The starting design was a 64-residue minibinder, built from two helices joined by a loop, and its target was Meteorin-like protein.

Target sequence: MKATLNWAGVGDALQTSSAPCCPCSDAEVLLAVCTSDFVVRGSIQNVTHAPEQQESTIHLHVSRLYRQKSRVFRPAPEGGGWRGRVATLLECGVRPGRGEFLFTGHMHFGEARLGCAPRFKDFQRMYRDAEERGLNPCEMGTE

Starting binder: QSFSPKEELENIEEFLKILKKLEKKLKKNAKNFSKKEIEEWRETFKVFKKEFQKYKAEIEKFLQ

Predicted structure:
């Protein structure tokens, strides 16, 4: 999978140069939104690392659930959203931070794996632009 | 939760269907995009098509 997480730090100014950890292009985000097994708006609660598997697990709080084809996200026990876990590469160096993102991804042998994760406001601009230019094959309520 | 290869294959086919629809829409609306944008979009579609065809083969092997 070529898609990567934009980091959750102070902003999205820093990008890795690695293809697996690179930020998604507009094309990749649009494709991810329309095709991913899960699409959610949320924030990173925590990141845990498994060096033996070369993976990180991102623990998400979801404020808006647009789609999930499998039960990746379950209602939060305290209410007010959903919680779930998604896997990504350890080398991508994902860390907790402020702000909301669109999190997308696919199931891969029963594991939820992260795809694109642009900042939510950046996604909104891109999605609206794509729709206005006639390049939106799917209907997804982004409001 | 449990892994369902049958459901995963259905998801892969849905992905490829949507990708084909995007390719058609890009061609139909090419005037709205620069040549650079079209090249980037087509390359992205090509890469993802290859990746999901590979994933489909992995799921099919798992079923054997």
């Amino acid at each position: 999978m070529k898609a990567t997480l934009n980091w959750a730090g102070v902003g999205d100014a820093l990008q890795t140069s690695s293809a697996p950890c690179c930020p998604c292009s507009d094309a990749e985000v649009l494709l991810a939104v329309c095709t991913s097994d899960f699409v959610v708006r949320g924030s990173i609660q925590n990141v845990t690392h498994a060096p033996e598997q070369q993976e990180s697990t991102i623990h998400l709080h979801v404020s808006r659930l647009y789609r999930q084809k499998s039960r990746v996200f379950r209602p939060a026990p305290e209410g007010g959203g959903w919680r779930g876990r998604v896997a990504t590469l350890l080398e991508c160096g994902v860390r907790p931070g402020r702000g909301e993102f669109l999190f997308t991804g696919h199931m891969h042998f029963g594991e939820a794996r992260l795809g694109c994760a642009p900042r939510f406001k950046d996604f909104q601009r891109m999605y609206r632009d794509a729709e206005e230019r006639g390049l939106n094959p799917c209907e997804m309520g982004t409001e | 939760q449990s892994f369902s290869p049958k459901e995963e294959l259905e998801n892969i086919e849905e992905f490829l269907k949507i990708l084909k629809k995007l390719e058609k829409k890009l061609k139909k609306n090419a005037k709205n995009f620069s040549k650079k944008e079209i090249e980037e979009w087509r390359e992205t579609f090509k890469v993802f098509k290859k990746e999901f065809q590979k994933y489909k083969a992995e799921i099919e092997k798992f079923l054997q």

Nothing was measured in the laboratory: all structures and effects on binding were computed.

Binder residues F15, I18, L22, W41 and F48 lay along the target helix spanning A27 to T35. Near the binder's loop, F33 rested against target R133 and L135, while E37 formed a salt bridge with that arginine. At the opposite end, binder F3, Y55 and I59 gathered around target F109.

## Variant 1: F3E, K25A, A30S

The model predicted that F3E, K25A and A30S together strengthened the interface. Binder position 3 gave up its contacts with target F109 and G110. The short A25 only grazed target G134 and L135, where lysine had reached N136 and P137, and position 30 had no stable partner before or after. The binder shifted, but the contacts did not explain the gain. This variant became the current lead.

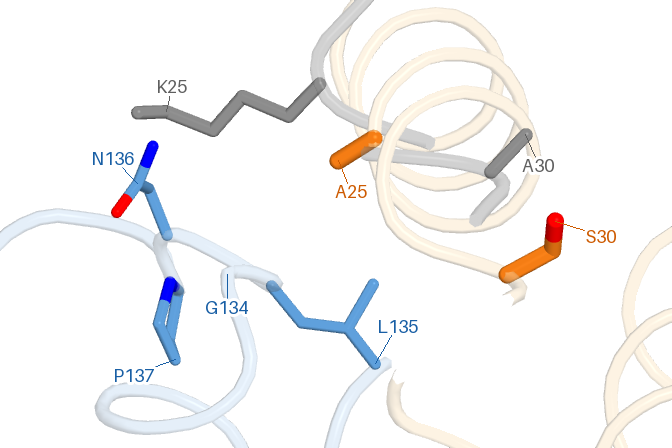
K25A and A30S near target G134 to P137, with old side chains gray, new ones orange and target residues blue. Only one of the repeated predictions is pictured each time, with dashes for its possible hydrogen bonds; the text counts only contacts that most of the models share.

## Variant 2: A25I, N32D, W41L

Benchmarked against the current lead, the variant with A25I, N32D and W41L ranked far lower for predicted binding. It could not be placed reliably on the target. Binder W41 had covered target D26, A27, L30 and L135, a patch that leucine was plausibly too small to fill, though the other replacements may have contributed.

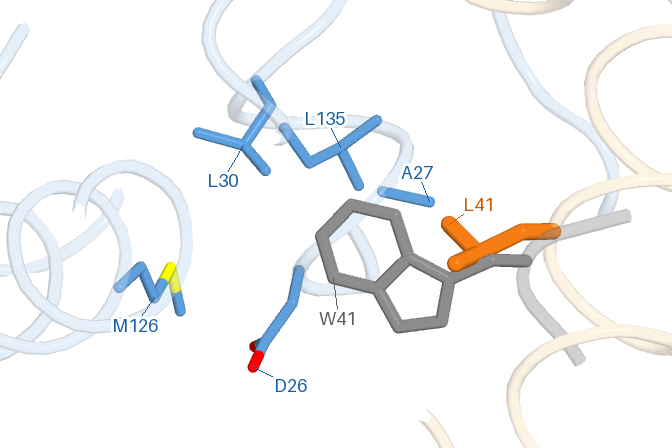
W41L beside target D26, A27, L30 and L135.

## Variant 3: Q1I, N32D, Y55M

In the prediction, Q1I, N32D and Y55M made the binder less sticky toward the target. Binder position 1 remained peripheral, and position 55 had no steady partner either way. D32 kept its main-chain hydrogen bond to target R133 but lost the bond to that residue's backbone. Aspartate lacks asparagine's side-chain hydrogen donor, which might explain part of the decline.

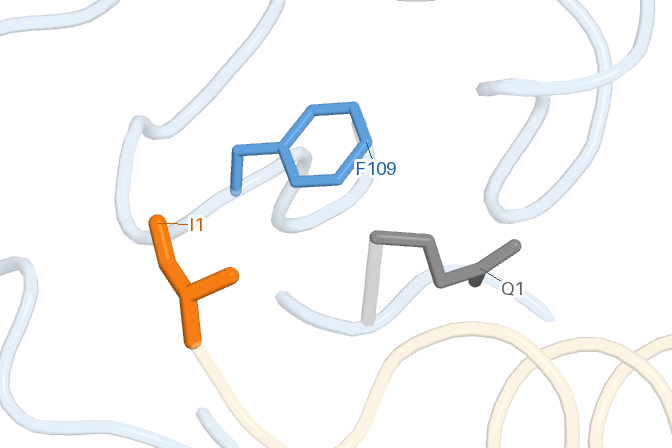
Q1I near target F109, with the old binder laid onto the new pose.

## Variant 4: E3F

The E3F variant was predicted to engage the target about as strongly as the current lead did. The restored phenylalanine did not recover its original contacts, although the binder shifted and its E14 formed a salt bridge with target K69. This suggested that variant 1 owed little to position 3. The lead retained E3.

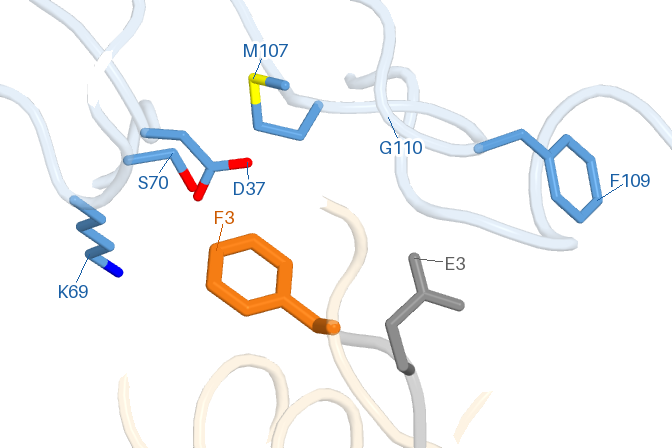
E3F with target D37, K69, M107, F109 and G110.

## Variant 5: F33I, E37R, F52S

The model estimated that F33I, E37R and F52S greatly diminished binding. Binder I33 still met target R133 and L135, but the charge reversal at position 37 exchanged a salt bridge to target R133 for one to D26. Binder S52 lost the ring that had leaned on target W7. Either loss could have mattered.

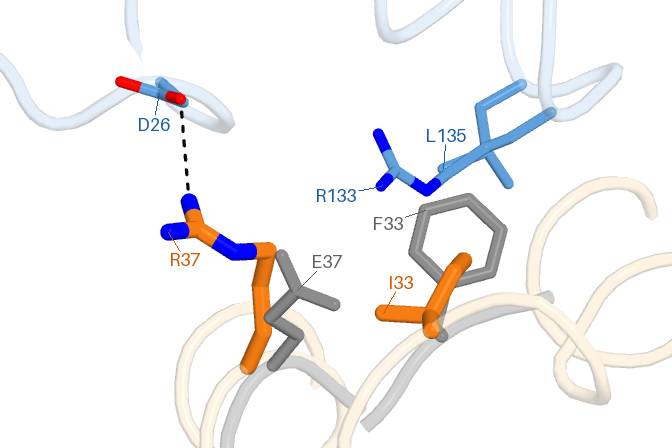
F33I and E37R with target D26, R133 and L135.

## Variant 6: L19M, F33Q, F48I

According to the model, L19M, F33Q and F48I sharply weakened the interface. Binder M19 made fuller contact with target L31, but Q33 lost target L135, and I48 kept target L31 while releasing L5, L14 and E28. Reduced nonpolar coverage was a plausible cause, though no single replacement could be blamed.

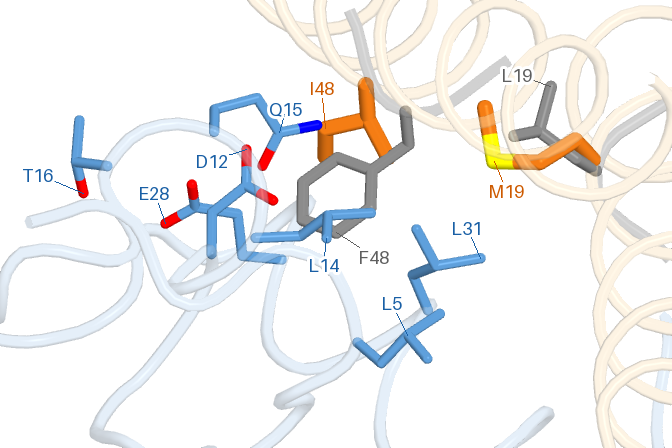
F48I and L19M with target L5, L14, E28 and L31.

## Variant 7: E3I, F33E, W41F

Set against the current lead, the E3I, F33E and W41F variant ranked much lower in computed binding. No dependable bound arrangement emerged, so only the old contacts offered clues. Binder F33 and W41 had both touched target L135, and adding charge while shrinking a ring may have disrupted this hydrophobic cluster.

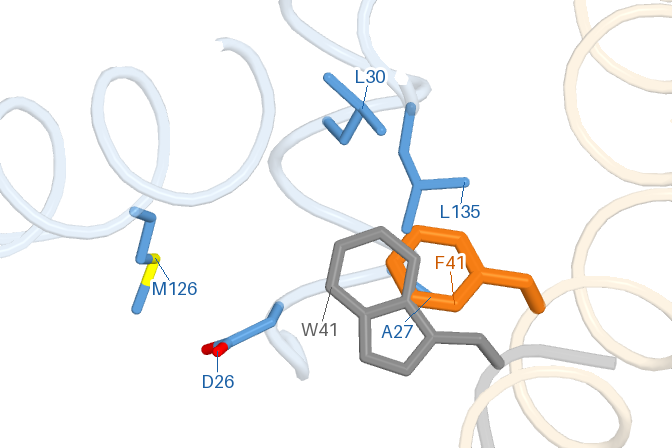
W41F beside target D26, A27, L30 and L135.

## Variant 8: F15I, N29G, N32I

As modelled, F15I, N29G and N32I left the binder far less sticky. Binder I15 preserved the contact with target T35. Removing the asparagines, however, eliminated hydrogen bonds to target G134 and R133, leaving only glancing contact with the arginine. Those amides probably helped fasten the end of the first helix, which glycine may also have loosened.

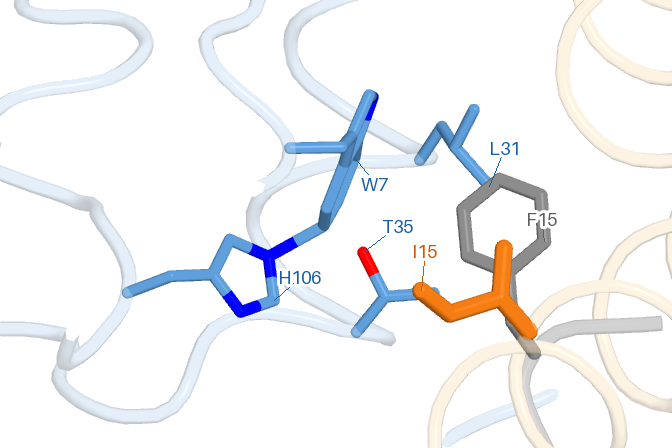
F15I among target W7, L31, T35 and H106.

## Variant 9: F33D

The F33D variant engaged the target less strongly than the current lead in the prediction. Aspartate held neither target R133 nor L135, and neighbouring binder N32 lost part of its hold on the arginine. A negative charge near R133 was apparently no substitute for a nonpolar surface against L135.

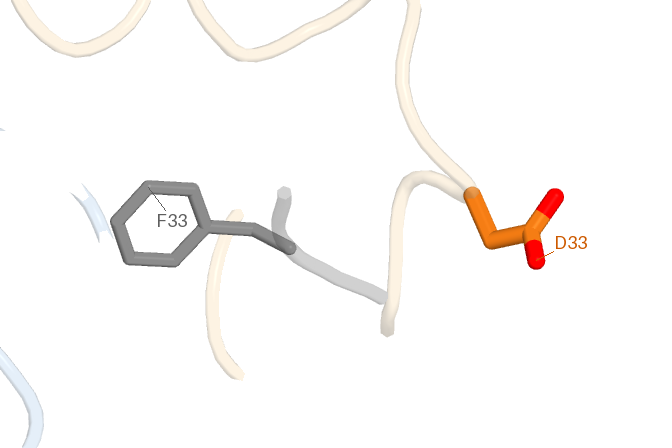
F33D, with the old binder laid onto the new pose and no target residue close enough to draw.

## Variant 10: F33L

The model estimated that F33L left binding essentially unchanged. Binder L33 let go of target R133 but stayed against L135. Compared with aspartate, this suggested that hydrophobic contact with L135 mattered and that an aromatic ring was optional. The current lead kept F33.

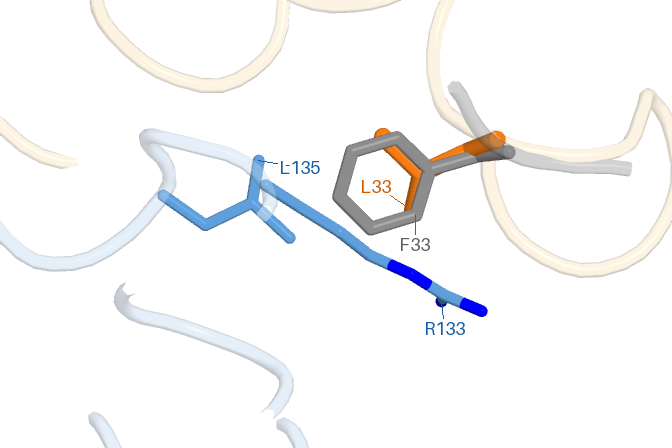
F33L beside target R133 and L135.

## Variant 11: F15N

The model indicated that F15N greatly strengthened the interface. Phenylalanine had simply rested against target T35, whereas asparagine kept that contact and added a hydrogen bond to its backbone. The binder also shifted, so that its S4 bonded to the backbone of target G110 and its E8 settled against target M107 and H108.

Some contacts disappeared, including that between binder I18 and target T35. The new amide bond and the altered seating seemingly outweighed these losses. F15N was carried forward into the current lead.

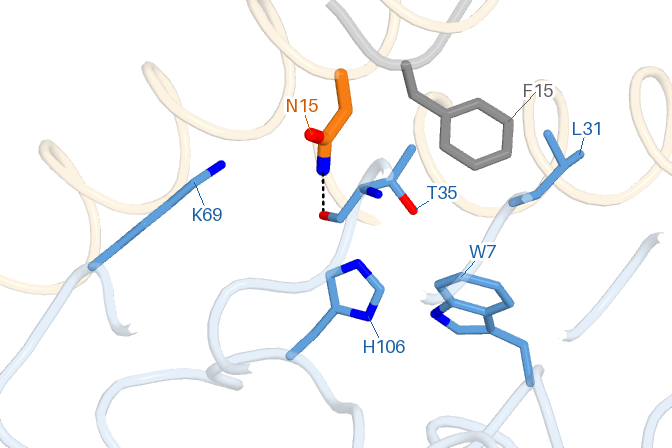
F15N among target W7, L31, T35, K69 and H106.

## Variant 12: L22F, F45I, E51G

Compared with the new lead, the L22F, F45I and E51G variant ranked about equally for predicted binding. Binder F22 added target L31 to the existing contacts with C34 and P137. Binder I45 still touched target L31, and position 51 remained unengaged. Elsewhere, binder S4 and E8 lost their newly acquired contacts, perhaps offsetting any gain.

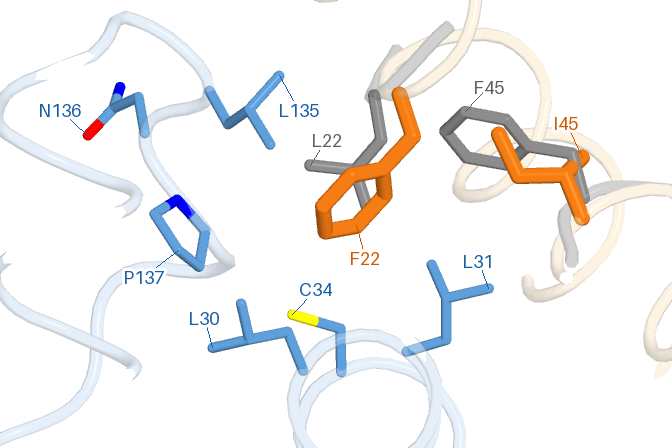
L22F and F45I near target L30, L31, C34 and P137.

## Variant 13: S4Q, L22F, Y55H

In the calculation, S4Q, L22F and Y55H made the binder neither appreciably more nor less sticky. Binder F22 again reached target L31. Binder Q4 and H55 stayed against target G110 and F109, respectively, but lost the hydrogen bonds to their backbones. A new bond from binder E58 to target H108 may have compensated.

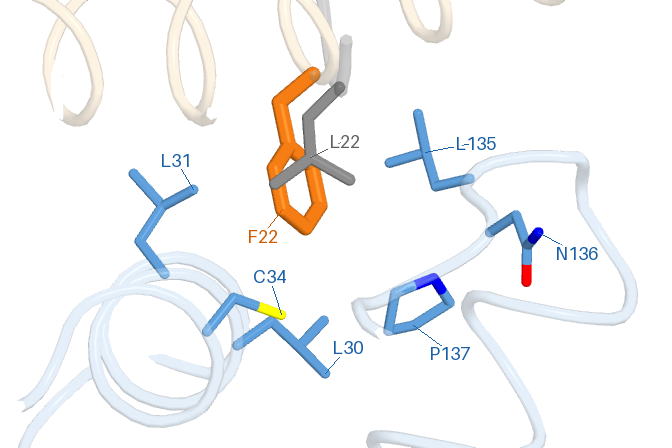
L22F near target L31, C34, L135 and P137.

## Variant 14: L22F, E51H, Y55F

The variant carrying L22F, E51H and Y55F was expected to engage the target about as strongly as the current lead. Binder F22 added target L31, while H51 found no lasting partner. Binder F55 lacked the hydroxyl for bonding to the backbone of target F109, yet still lay against H108 and F109, suggesting that the ring sufficed.

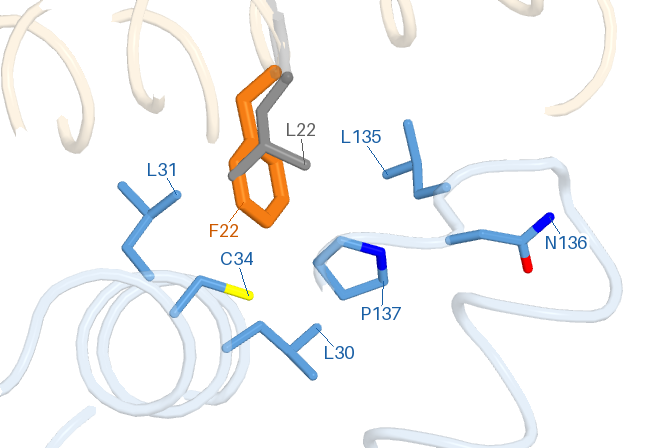
L22F with target L30, L31, C34 and P137.

## Variant 15: L22F

By the model's estimate, L22F alone did not appreciably change binding. The larger side chain gained target L31 and binder I18 regained target T35, but binder S4 lost its bond to target G110. The site appeared to accept extra bulk without rewarding it, and the lead kept leucine.

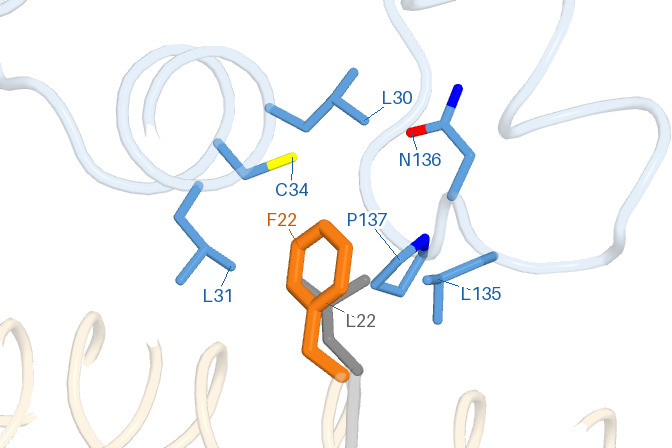
L22F beside target L31, C34 and P137.

## Variant 16: E8T, F33R, E37W

The model predicted that E8T, F33R and E37W severely weakened the interface. The shorter binder T8 lost glutamate's contacts along target M107 to G110, including backbone hydrogen bonds. Binder R33 left target L135 and brought positive charge close to R133, while binder W37 touched that leucine but could not preserve the salt bridge. Both ends of the interface probably suffered.

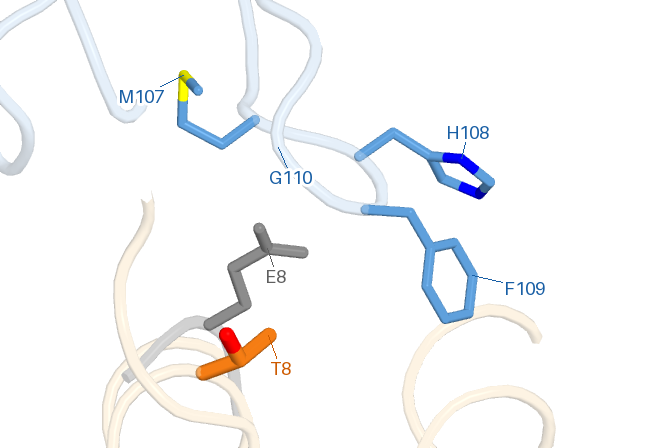
E8T beside target M107, H108, F109 and G110.

## The final design

The best design overall was variant 11, which carried F3E, F15N, K25A and A30S. Its interface was modelled with confidence, and its predicted binding was far better than that of the starting design.

Final binder: QSESPKEELENIEENLKILKKLEKALKKNSKNFSKKEIEEWRETFKVFKKEFQKYKAEIEKFLQ

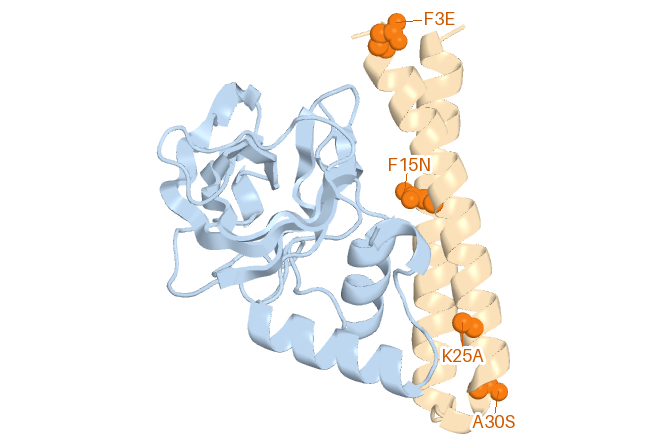
The whole final complex, with the target pale blue, the binder pale orange and side chains that differ from the start as orange spheres.

## What the target favored

Along the target helix, the predictions favored asparagine at binder position 15, bonded to the backbone of target T35. This was the only gain traced to a single replacement. Nonpolar binder residues L19, L22, W41, F45, F48 and F52 covered the same helix. Shrinking W41, F48 or F52 accompanied large predicted losses, though always alongside other replacements.

Around target R133 to L135, the predictions favored a hydrophobic binder residue at 33, either phenylalanine or leucine. Combined replacements gave less direct support for hydrogen-bonding asparagines at 29 and 32 and a salt-bridging glutamate at 37. At target M107 to G110, the favored design supplied E8 for backbone hydrogen bonds and a ring at 55, with binder I59 and F62 also meeting target F109.

The predictions argued against polar or charged residues at binder position 33, positive charge beside target R133, and removal of the asparagines near the binder's loop.